# A nanobody against the prolyl-tRNA editing protein ProX

The target is the prolyl-tRNA editing protein ProX from the Asgard group.

Target sequence: MEPALAAWLEENGVEYKIHTHPAVFTAAEAKIHCSHIPGLHCKNLFLKEKDTENFYLVTIPADQRLDIKSLRSKLKSAHLTFANEEDLEKYLGLTKGAVSPLGLVNDKTNKVVIVLEEIVWEANKVTFHPNINTKTLELSKDSFHRFIKNTGNRLLVLDL

Starting nanobody, numbered sequentially along the chain: QVQLQESGGGLVQAGDSLRLSCAASGRTSGIYIMGWFRQAPGKEREFVAASAEKTYYADSVKGRFTISRNNAKNTVYLQMNSLKPEDTAVYYCVASEALTLFALLLYLDEAYWGQGTQVTVSS

Predicted complex (target, then binder):
């Protein structure tokens, strides 16, 4: 875990349990290497409204597929696409590893809108990669809610 | 809700050619990238070629494989020339709403995948 993220979590009183495992790039690999880790496993999609500077970080349960057309309708946005490598580095600080809400500590202007599936927001425990796909943080509901609050980013909780 | 149907696999000799086809059906209007991955026994699935804003090829197939696309039929093709035993794999069609190869590779779980077609190249 990057020292800056660890310092931010400590400074904001966000408690977690950390797990180390082989690198994972897909849900299938996560089943092999991470299924023993308790809590709701999530996937995260960093989206951009085409031809704008509007960004959404969408978090859903790992076994669910995001219907991007349905999301576009609920957000009343133009066409949504996956954000490019430059945007990932700029807003999430991602140079290696995996997309997660934990990357939002790098969004200095709070530009990214956080979009959470209701199940993720209400889960008693959630797991995320801390910007590196060889580690997984296990957070309680209270810790995750504290994390989200302390980012200062706009939050939308949706039935996706 | 995109279904991909591959065809054209088979058993061939080294040096032979094959042409794979993959037709997409269902809600295809958001599909931007179509392409091919392959998986040899005991190995991880690896990128082969993609048709997006431009054509991308893995280094191992450049100059031998050609990807092409008929957007009116939602069909992508892989012309495989000068086949080698090392090309033996299950070939999977992929379709994605991603706009770049980078995004496709980052979000493989959000891509649509075919069932795969076996290509076997004997020496």
């Amino acid at each position: 875990m990057e020292p800056a993220l660890a310092a931010w979590l400590e400074e904001n009183g966000v408690e977690y349990k950390i797990h180390t495992h082989p690198a994972v790039f897909t849900a299938a690999e996560a089943k092999i290497h991470c299924s023993h880790i308790p809590g709701l496993h999530c996937k995260n999609l960093f989206l951009k409204e085409k031809d704008t500077e509007n960004f959404y970080l969408v978090t859903i349960p790992a076994d669910q597929r995001l219907d991007i057309k349905s999301l576009r309708s609920k957000l009343k946005s133009a066409h949504l696409t996956f954000a490019n490598e430059e945007d990932l580095e700029k807003y999430l600080g991602l140079t290696k590893g995996a997309v997660s809400p934990l990357g939002l500590v790098n969004d200095k202007t709070n530009k990214v809108v956080i979009v959470l599936e209701e199940i993720v927001w209400e889960a008693n425990k959630v797991t995320f990669h801390p910007n590196i796909n060889t580690k997984t943080l296990e957070l309680s509901k209270d810790s995750f809610h504290r994390f989200i609050k302390n980012t200062g980013n706009r939050l939308l909780v949706l039935d996706l | 809700q995109v279904q991909l149907q591959e065809s054209g696999g088979g058993l061939v000799q080294a040096g032979d050619s094959l042409r794979l086809s993959c037709a997409a059906s269902g809600r295809t209007s958001g599909i931007y990238i179509m392409g091919w991955f392959r998986q040899a026994p005991g190995k991880e699935r690896e990128f082969v070629a993609a048709s997006a804003e431009k054509t991308y090829y893995a280094d191992s197939v450049k100059g031998r494989f050609t990807i092409s696309r008929n957007n009116a039929k939602n069909t992508v093709y892989l012309q495989m020339n000068s086949l080698k035993p090392e090309d033996t794999a299950v070939y999977y069609c992929v379709a994605s709403e991603a706009l770049t190869l980078f995004a496709l590779l980052l979000y493989l779980d959000e891509a649509y995948w075919g069932q795969g077609t076996q290509v076997t190249v004997s020496s």

Every structure and effect described here comes from a prediction model, and no binding was measured.

## CDR3 and the target's 95–99 loop

The first mutant carries L106Q in the nanobody's CDR3, where the leucine rests against target V99. It outperforms the starting design in silico and becomes the baseline. The glutamine lies along target K96 and G97 and hydrogen bonds to the G97 backbone. The gain probably comes from giving this loop a polar partner, which leucine cannot be.

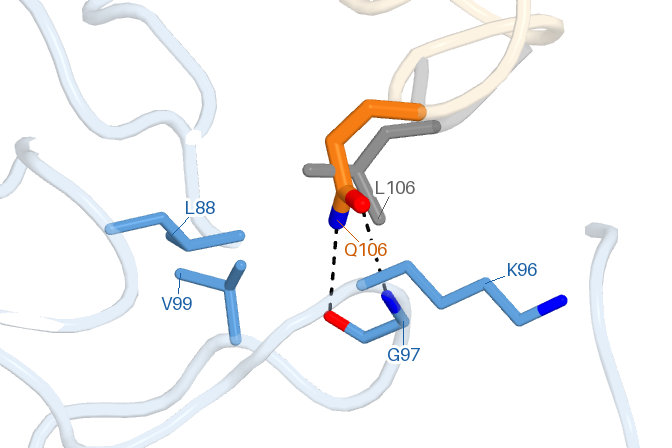
L106Q beside target L88, K96, G97 and V99, with the old side chain in gray, the new one in orange and target residues in blue. Throughout, dashed lines are the polar contacts of just the one model drawn; the description keeps to bonds found in a majority of the models.

The next mutant combines F102S with Q106N. Nanobody F102 covers target N84, E85, L88 and T95, while Q106 makes the bond to G97. The result is a large predicted loss, so the baseline stands. The model cannot place this mutant reliably on the target. Serine gives up a broad aromatic surface and asparagine may be too short to reach the loop, but their effects cannot be separated.

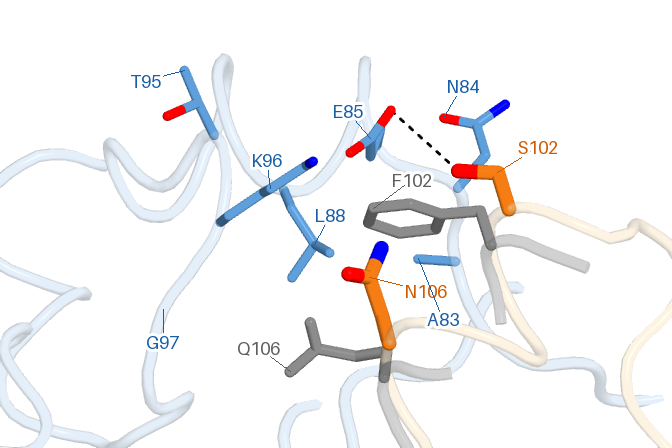
F102S and Q106N with target N84, E85, L88, T95, K96 and G97.

## CDR3 around target F82, R65 and A27

A98E and Y112F alter an alanine that sits against target F82 and a tyrosine that leans on target R65. This mutant is predicted to bind far more weakly and is discarded. Its position on the target is uncertain. A large, charged glutamate may fit poorly against F82, or the tyrosine hydroxyl may be needed near R65.

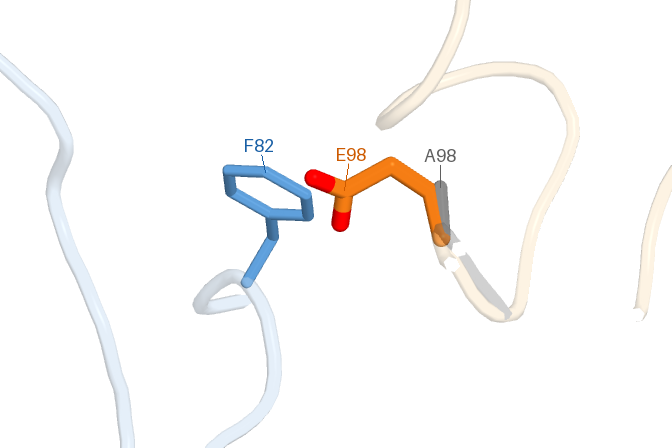
A98E near target F82, with the mutant overlaid on the baseline's pose.

D109S is paired with Y112I. Nanobody D109 touches target T26 and A27 and hydrogen bonds to the A27 backbone, while Y112 lies against R65. Predicted affinity is much lower, and neither mutation is kept. Again no dependable binding mode emerges. The mutant lacks both a carboxylate and an aromatic ring, and either absence could matter.

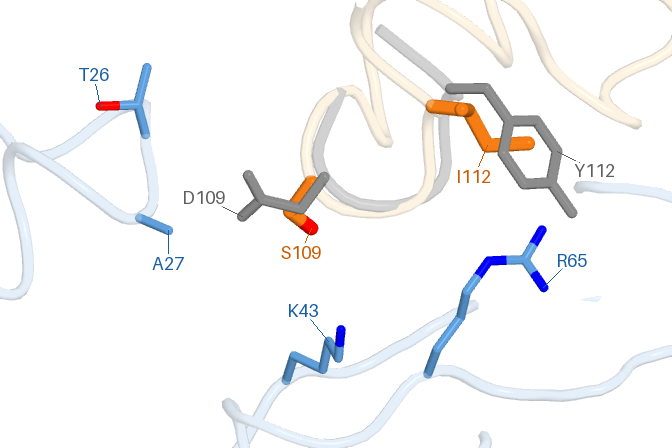
D109S and Y112I with target T26, A27, K43 and R65.

D109I changes the same aspartate beside T26 and A27, this time alone. The mutant underperforms the baseline by a wide margin in silico and is dropped. There is no trustworthy complex to inspect, but a change at 109 evidently suffices for a large predicted loss. Isoleucine's side chain cannot hydrogen bond, and it probably suits the nearby positive charge of target K43 poorly.

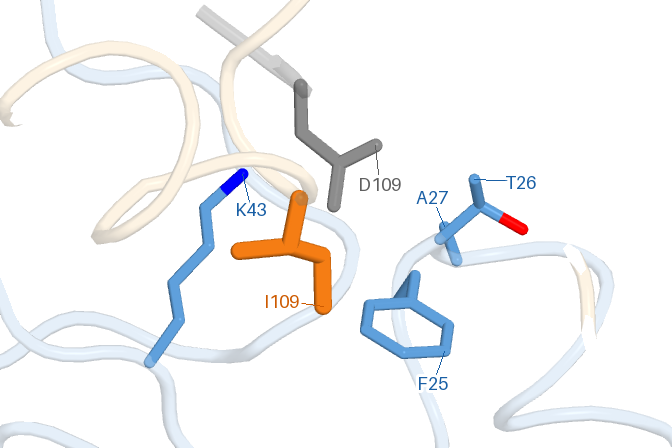
D109I with target F25, T26, A27 and K43.

## CDR3 across the target's strands

Y107F removes the hydroxyl from a tyrosine that nestles against target L45 and F82 and hydrogen bonds to the F46 backbone. The mutation brings a predicted loss, and the tyrosine stays. The phenylalanine ring contacts target L45, F46, F82 and V99, but the hydrogen bond is gone and nanobody Q106 no longer rests on G97. Hydrophobic contact apparently does not make up for a bond to the strand's backbone.

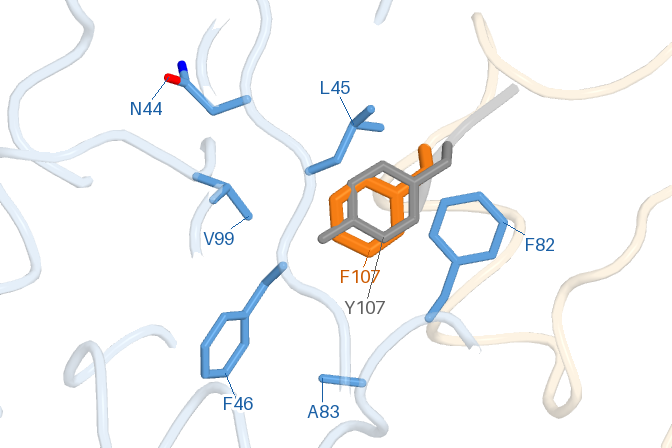
Y107F among target N44, L45, F46, F82, A83 and V99.

L99D and E110Q are introduced together. Nanobody L99 lies against target T81. E110 forms a salt bridge with target K43, touches L45 and F82, and hydrogen bonds to R65 through its own backbone. The mutant is predicted to bind more tightly, and both mutations join L106Q in the baseline.

Q110 gives up the salt bridge but keeps the bond to R65, contacts L45, R65 and L66, and hydrogen bonds to the L66 backbone. D99 only grazes T81, while nanobody E97 gains contact with target I68. A neutral amide may suit the partly hydrophobic site at 110 better than a charge does, although the gain cannot be assigned to either mutation.

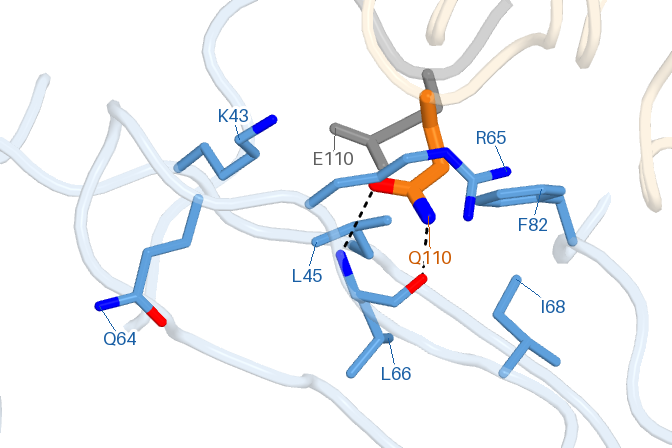
E110Q with target K43, L45, R65, L66, I68 and F82.

D99N and F102L modify the aspartate that brushes T81 and the phenylalanine that spans target N84, E85 and L88. Predicted affinity falls, leaving the baseline as it is. N99 has no persistent partner, and L102 retains only E85. Nanobody Q106 and D109 also lose their close contact with target G97 and A27, respectively. Leucine may be too small to cover the helix carrying E85 and L88, though the charge removed at 99 could also contribute.

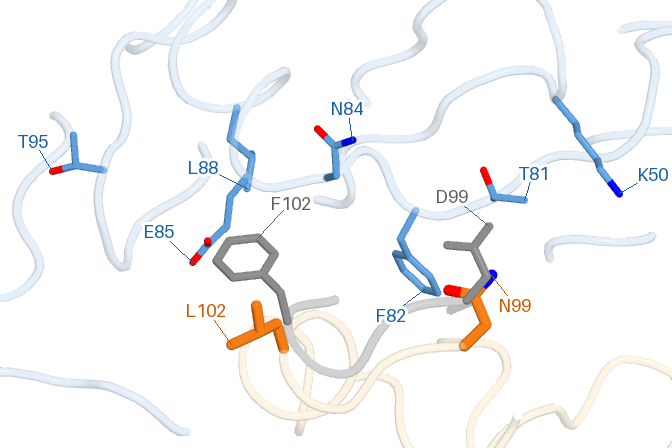
F102L and D99N with target K50, T81, N84, E85 and L88.

Q106H replaces the glutamine that lies against target G97 and bonds to its backbone. This mutant underperforms in silico and is set aside. The histidine makes only glancing contact with target L88, G97 and V99, the hydrogen bond disappears, and nanobody D109 loses contact with A27. Polarity alone thus seems insufficient at 106, where glutamine's reach and flexibility probably help.

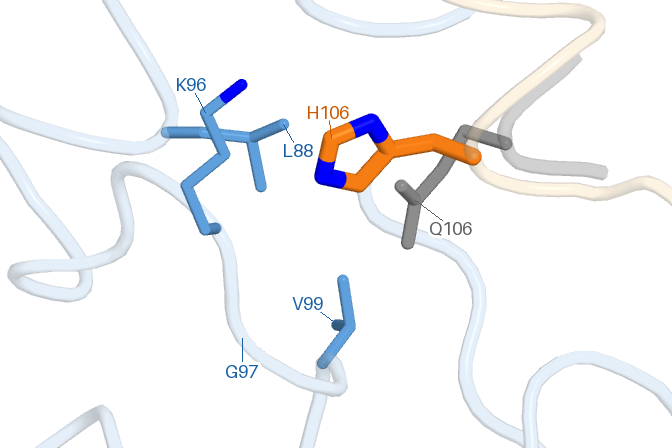
Q106H beside target L88, K96, G97 and V99.

Y107D puts a short acidic side chain in place of the tyrosine that contacts L45, F82 and the F46 backbone. The predicted loss is large, and the mutation is rejected. The aspartate scarcely reaches target K43, N44 and L45. Nanobody Q110 gains a hydrogen bond to K43, but E97 parts from target I68 and Q106 loses its hold on G97. Since phenylalanine costs less here, the ring probably both fills a hydrophobic site and supports the rest of CDR3.

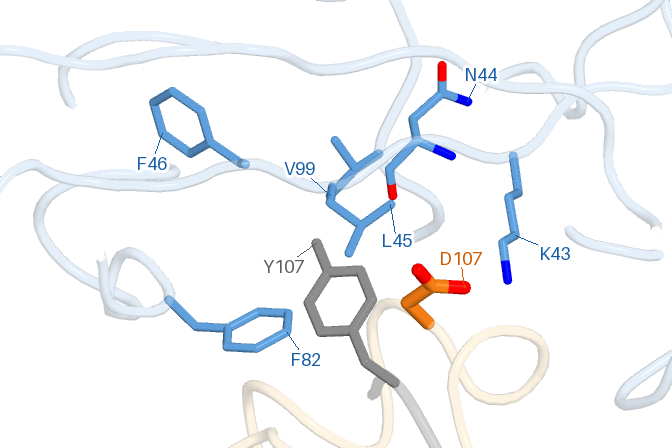
Y107D among target K43, N44, L45, F46, F82 and V99.

## CDR1, CDR3 and the target's K69–R72 helix

S29D in CDR1 is combined with A103G in CDR3. The serine lightly touches target K69, and the alanine sits against F82. The pair yields a predicted gain, and both mutations enter the baseline.

D29 forms salt bridges with K69 and R72, and its backbone hydrogen bonds to K69. G103 keeps only slight contact with F82. The backbone of nanobody D99 gains a hydrogen bond to T81, while Q106 and D109 ease away from G97 and A27. Matching an acid to the basic face of the helix is the likeliest explanation, but the glycine's share is unknown.

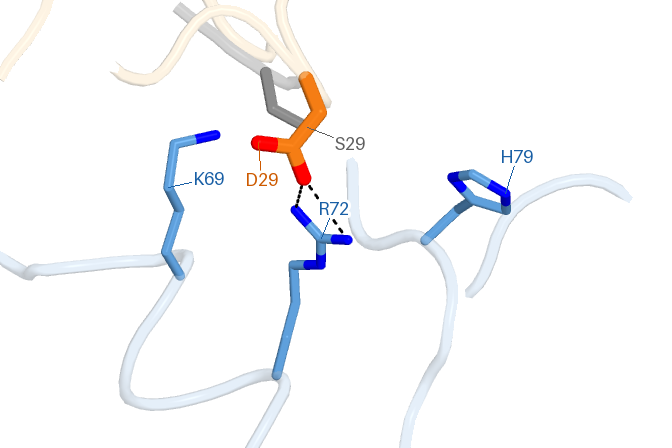
S29D with target K69, R72 and H79.

Y107E and A111K change the tyrosine held by L45, F46 and F82 and an alanine at the fringe of target R65. Predicted affinity is far lower, so the baseline is retained. The model settles on no reliable arrangement. Glutamate plausibly has the same drawback as aspartate at 107, and a lysine near R65 could add repulsion.

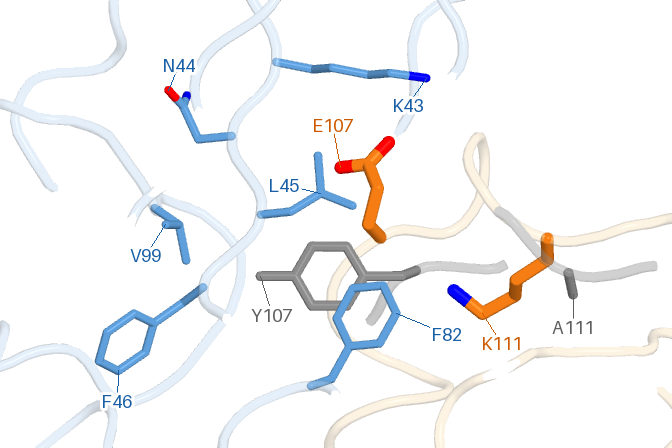
Y107E and A111K with target K43, N44, L45, F46, F82 and V99.

D29E and D99F alter the aspartate paired with K69 and R72 and the aspartate at 99, which in the current baseline forms a salt bridge with target K50 and hydrogen bonds to T81. The mutant is predicted to bind more weakly and is not carried forward.

E29 keeps only the salt bridge to K69. F99 lies against target H79 and T81 without the aspartate's polar bonds. Nanobody R27 loses contact with K69, and Y32 with K50 and H79. The framework's E44 also comes near target E29, a like charge. Either mutation could be responsible for unsettling this polar network.

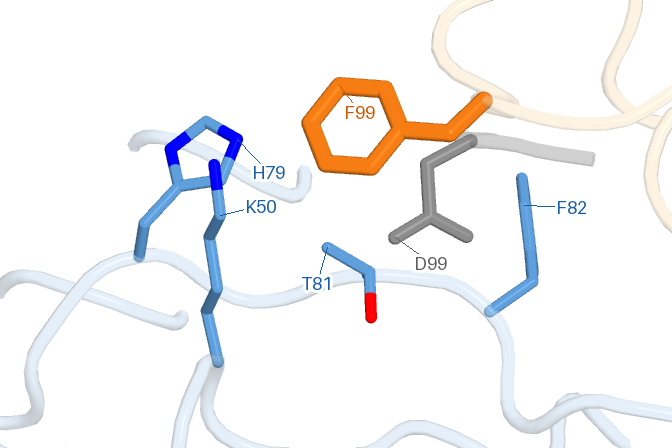
D99F with target K50, H79, T81 and F82.

## CDR3 beside target T81–N84

T100D changes a CDR3 threonine that has no lasting contact with the target. Predicted affinity is essentially unchanged, and the baseline keeps its threonine. The aspartate just skims target N84, and neighbouring D99 loses a hydrogen bond to T81. The added charge seems to find no useful partner.

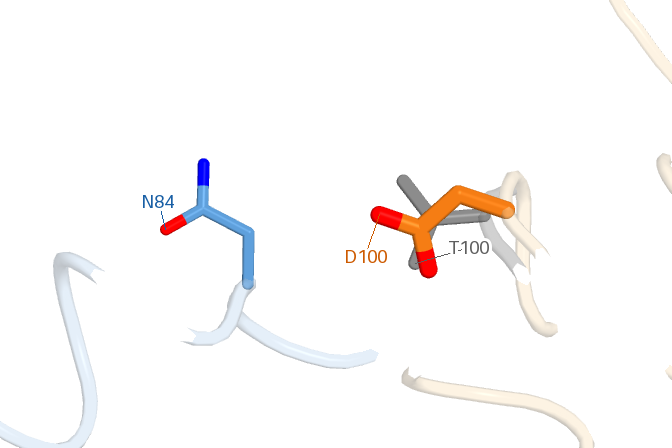
T100D near target N84.

S96I enlarges a CDR3 serine that makes marginal contact with target F82. The mutant underperforms in silico and is not adopted. The isoleucine does settle against F82, the backbone of nanobody E97 bonds to that of F82, and D29 gains contact with target H79. However, hydrogen bonds from nanobody Y32 to H79 and from D99 to T81 are lost. These may be worth more than the added contacts, though the structure does not settle the question.

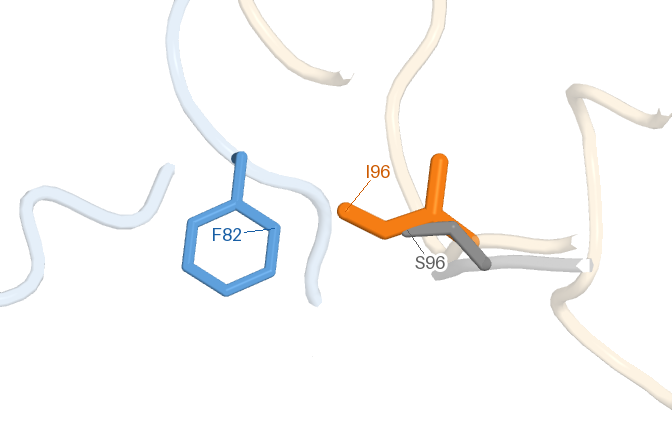
S96I near target F82.

## What ProX wants from a binder

The best design carries S29D, L99D, A103G, L106Q and E110Q. It is predicted to bind far more tightly than the starting nanobody, and its interface is modelled with confidence.

Final sequence: QVQLQESGGGLVQAGDSLRLSCAASGRTDGIYIMGWFRQAPGKEREFVAASAEKTYYADSVKGRFTISRNNAKNTVYLQMNSLKPEDTAVYYCVASEADTLFGLLQYLDQAYWGQGTQVTVSS

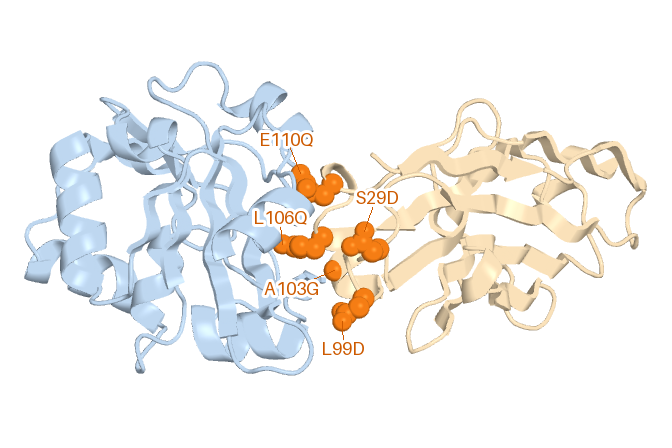
The final complex, with the target in pale blue, the nanobody in pale orange and the side chains that differ from the start as orange spheres.

The predictions favor a hydrophobic centre built on target L45 and F82. The clearest preference is for tyrosine at nanobody 107, whose ring meets both residues and whose hydroxyl can bond to the F46 backbone. Small A98 and neutral Q110 also adjoin F82, and Q110 bonds to R65 and L66. Aromatic F102 covers target E85 and L88, and Y112 lies along R65 and hydrogen bonds to it, although neither was mutated alone.

Around this centre, the predictions favor aspartates facing the target's basic residues: nanobody D29 with K69 and R72, D99 with K50, and D109 with K43. Of these positions, only 109 was tested in isolation. Nanobody R27, Y32 and E97 add contacts with target K69, H79 and I68, respectively. Glutamine is preferred to leucine or histidine at 106, even though its bond to G97 is not among the final model's main contacts.

The predictions argue against an acid at 107 or loss of its hydroxyl, and against isoleucine at 109 or 96. With less certainty, they also discourage shrinking F102, replacing Y112 or placing a charge at 98. Extra negative charge is no general remedy, since at 100, where it finds no basic partner, it brings no predicted gain.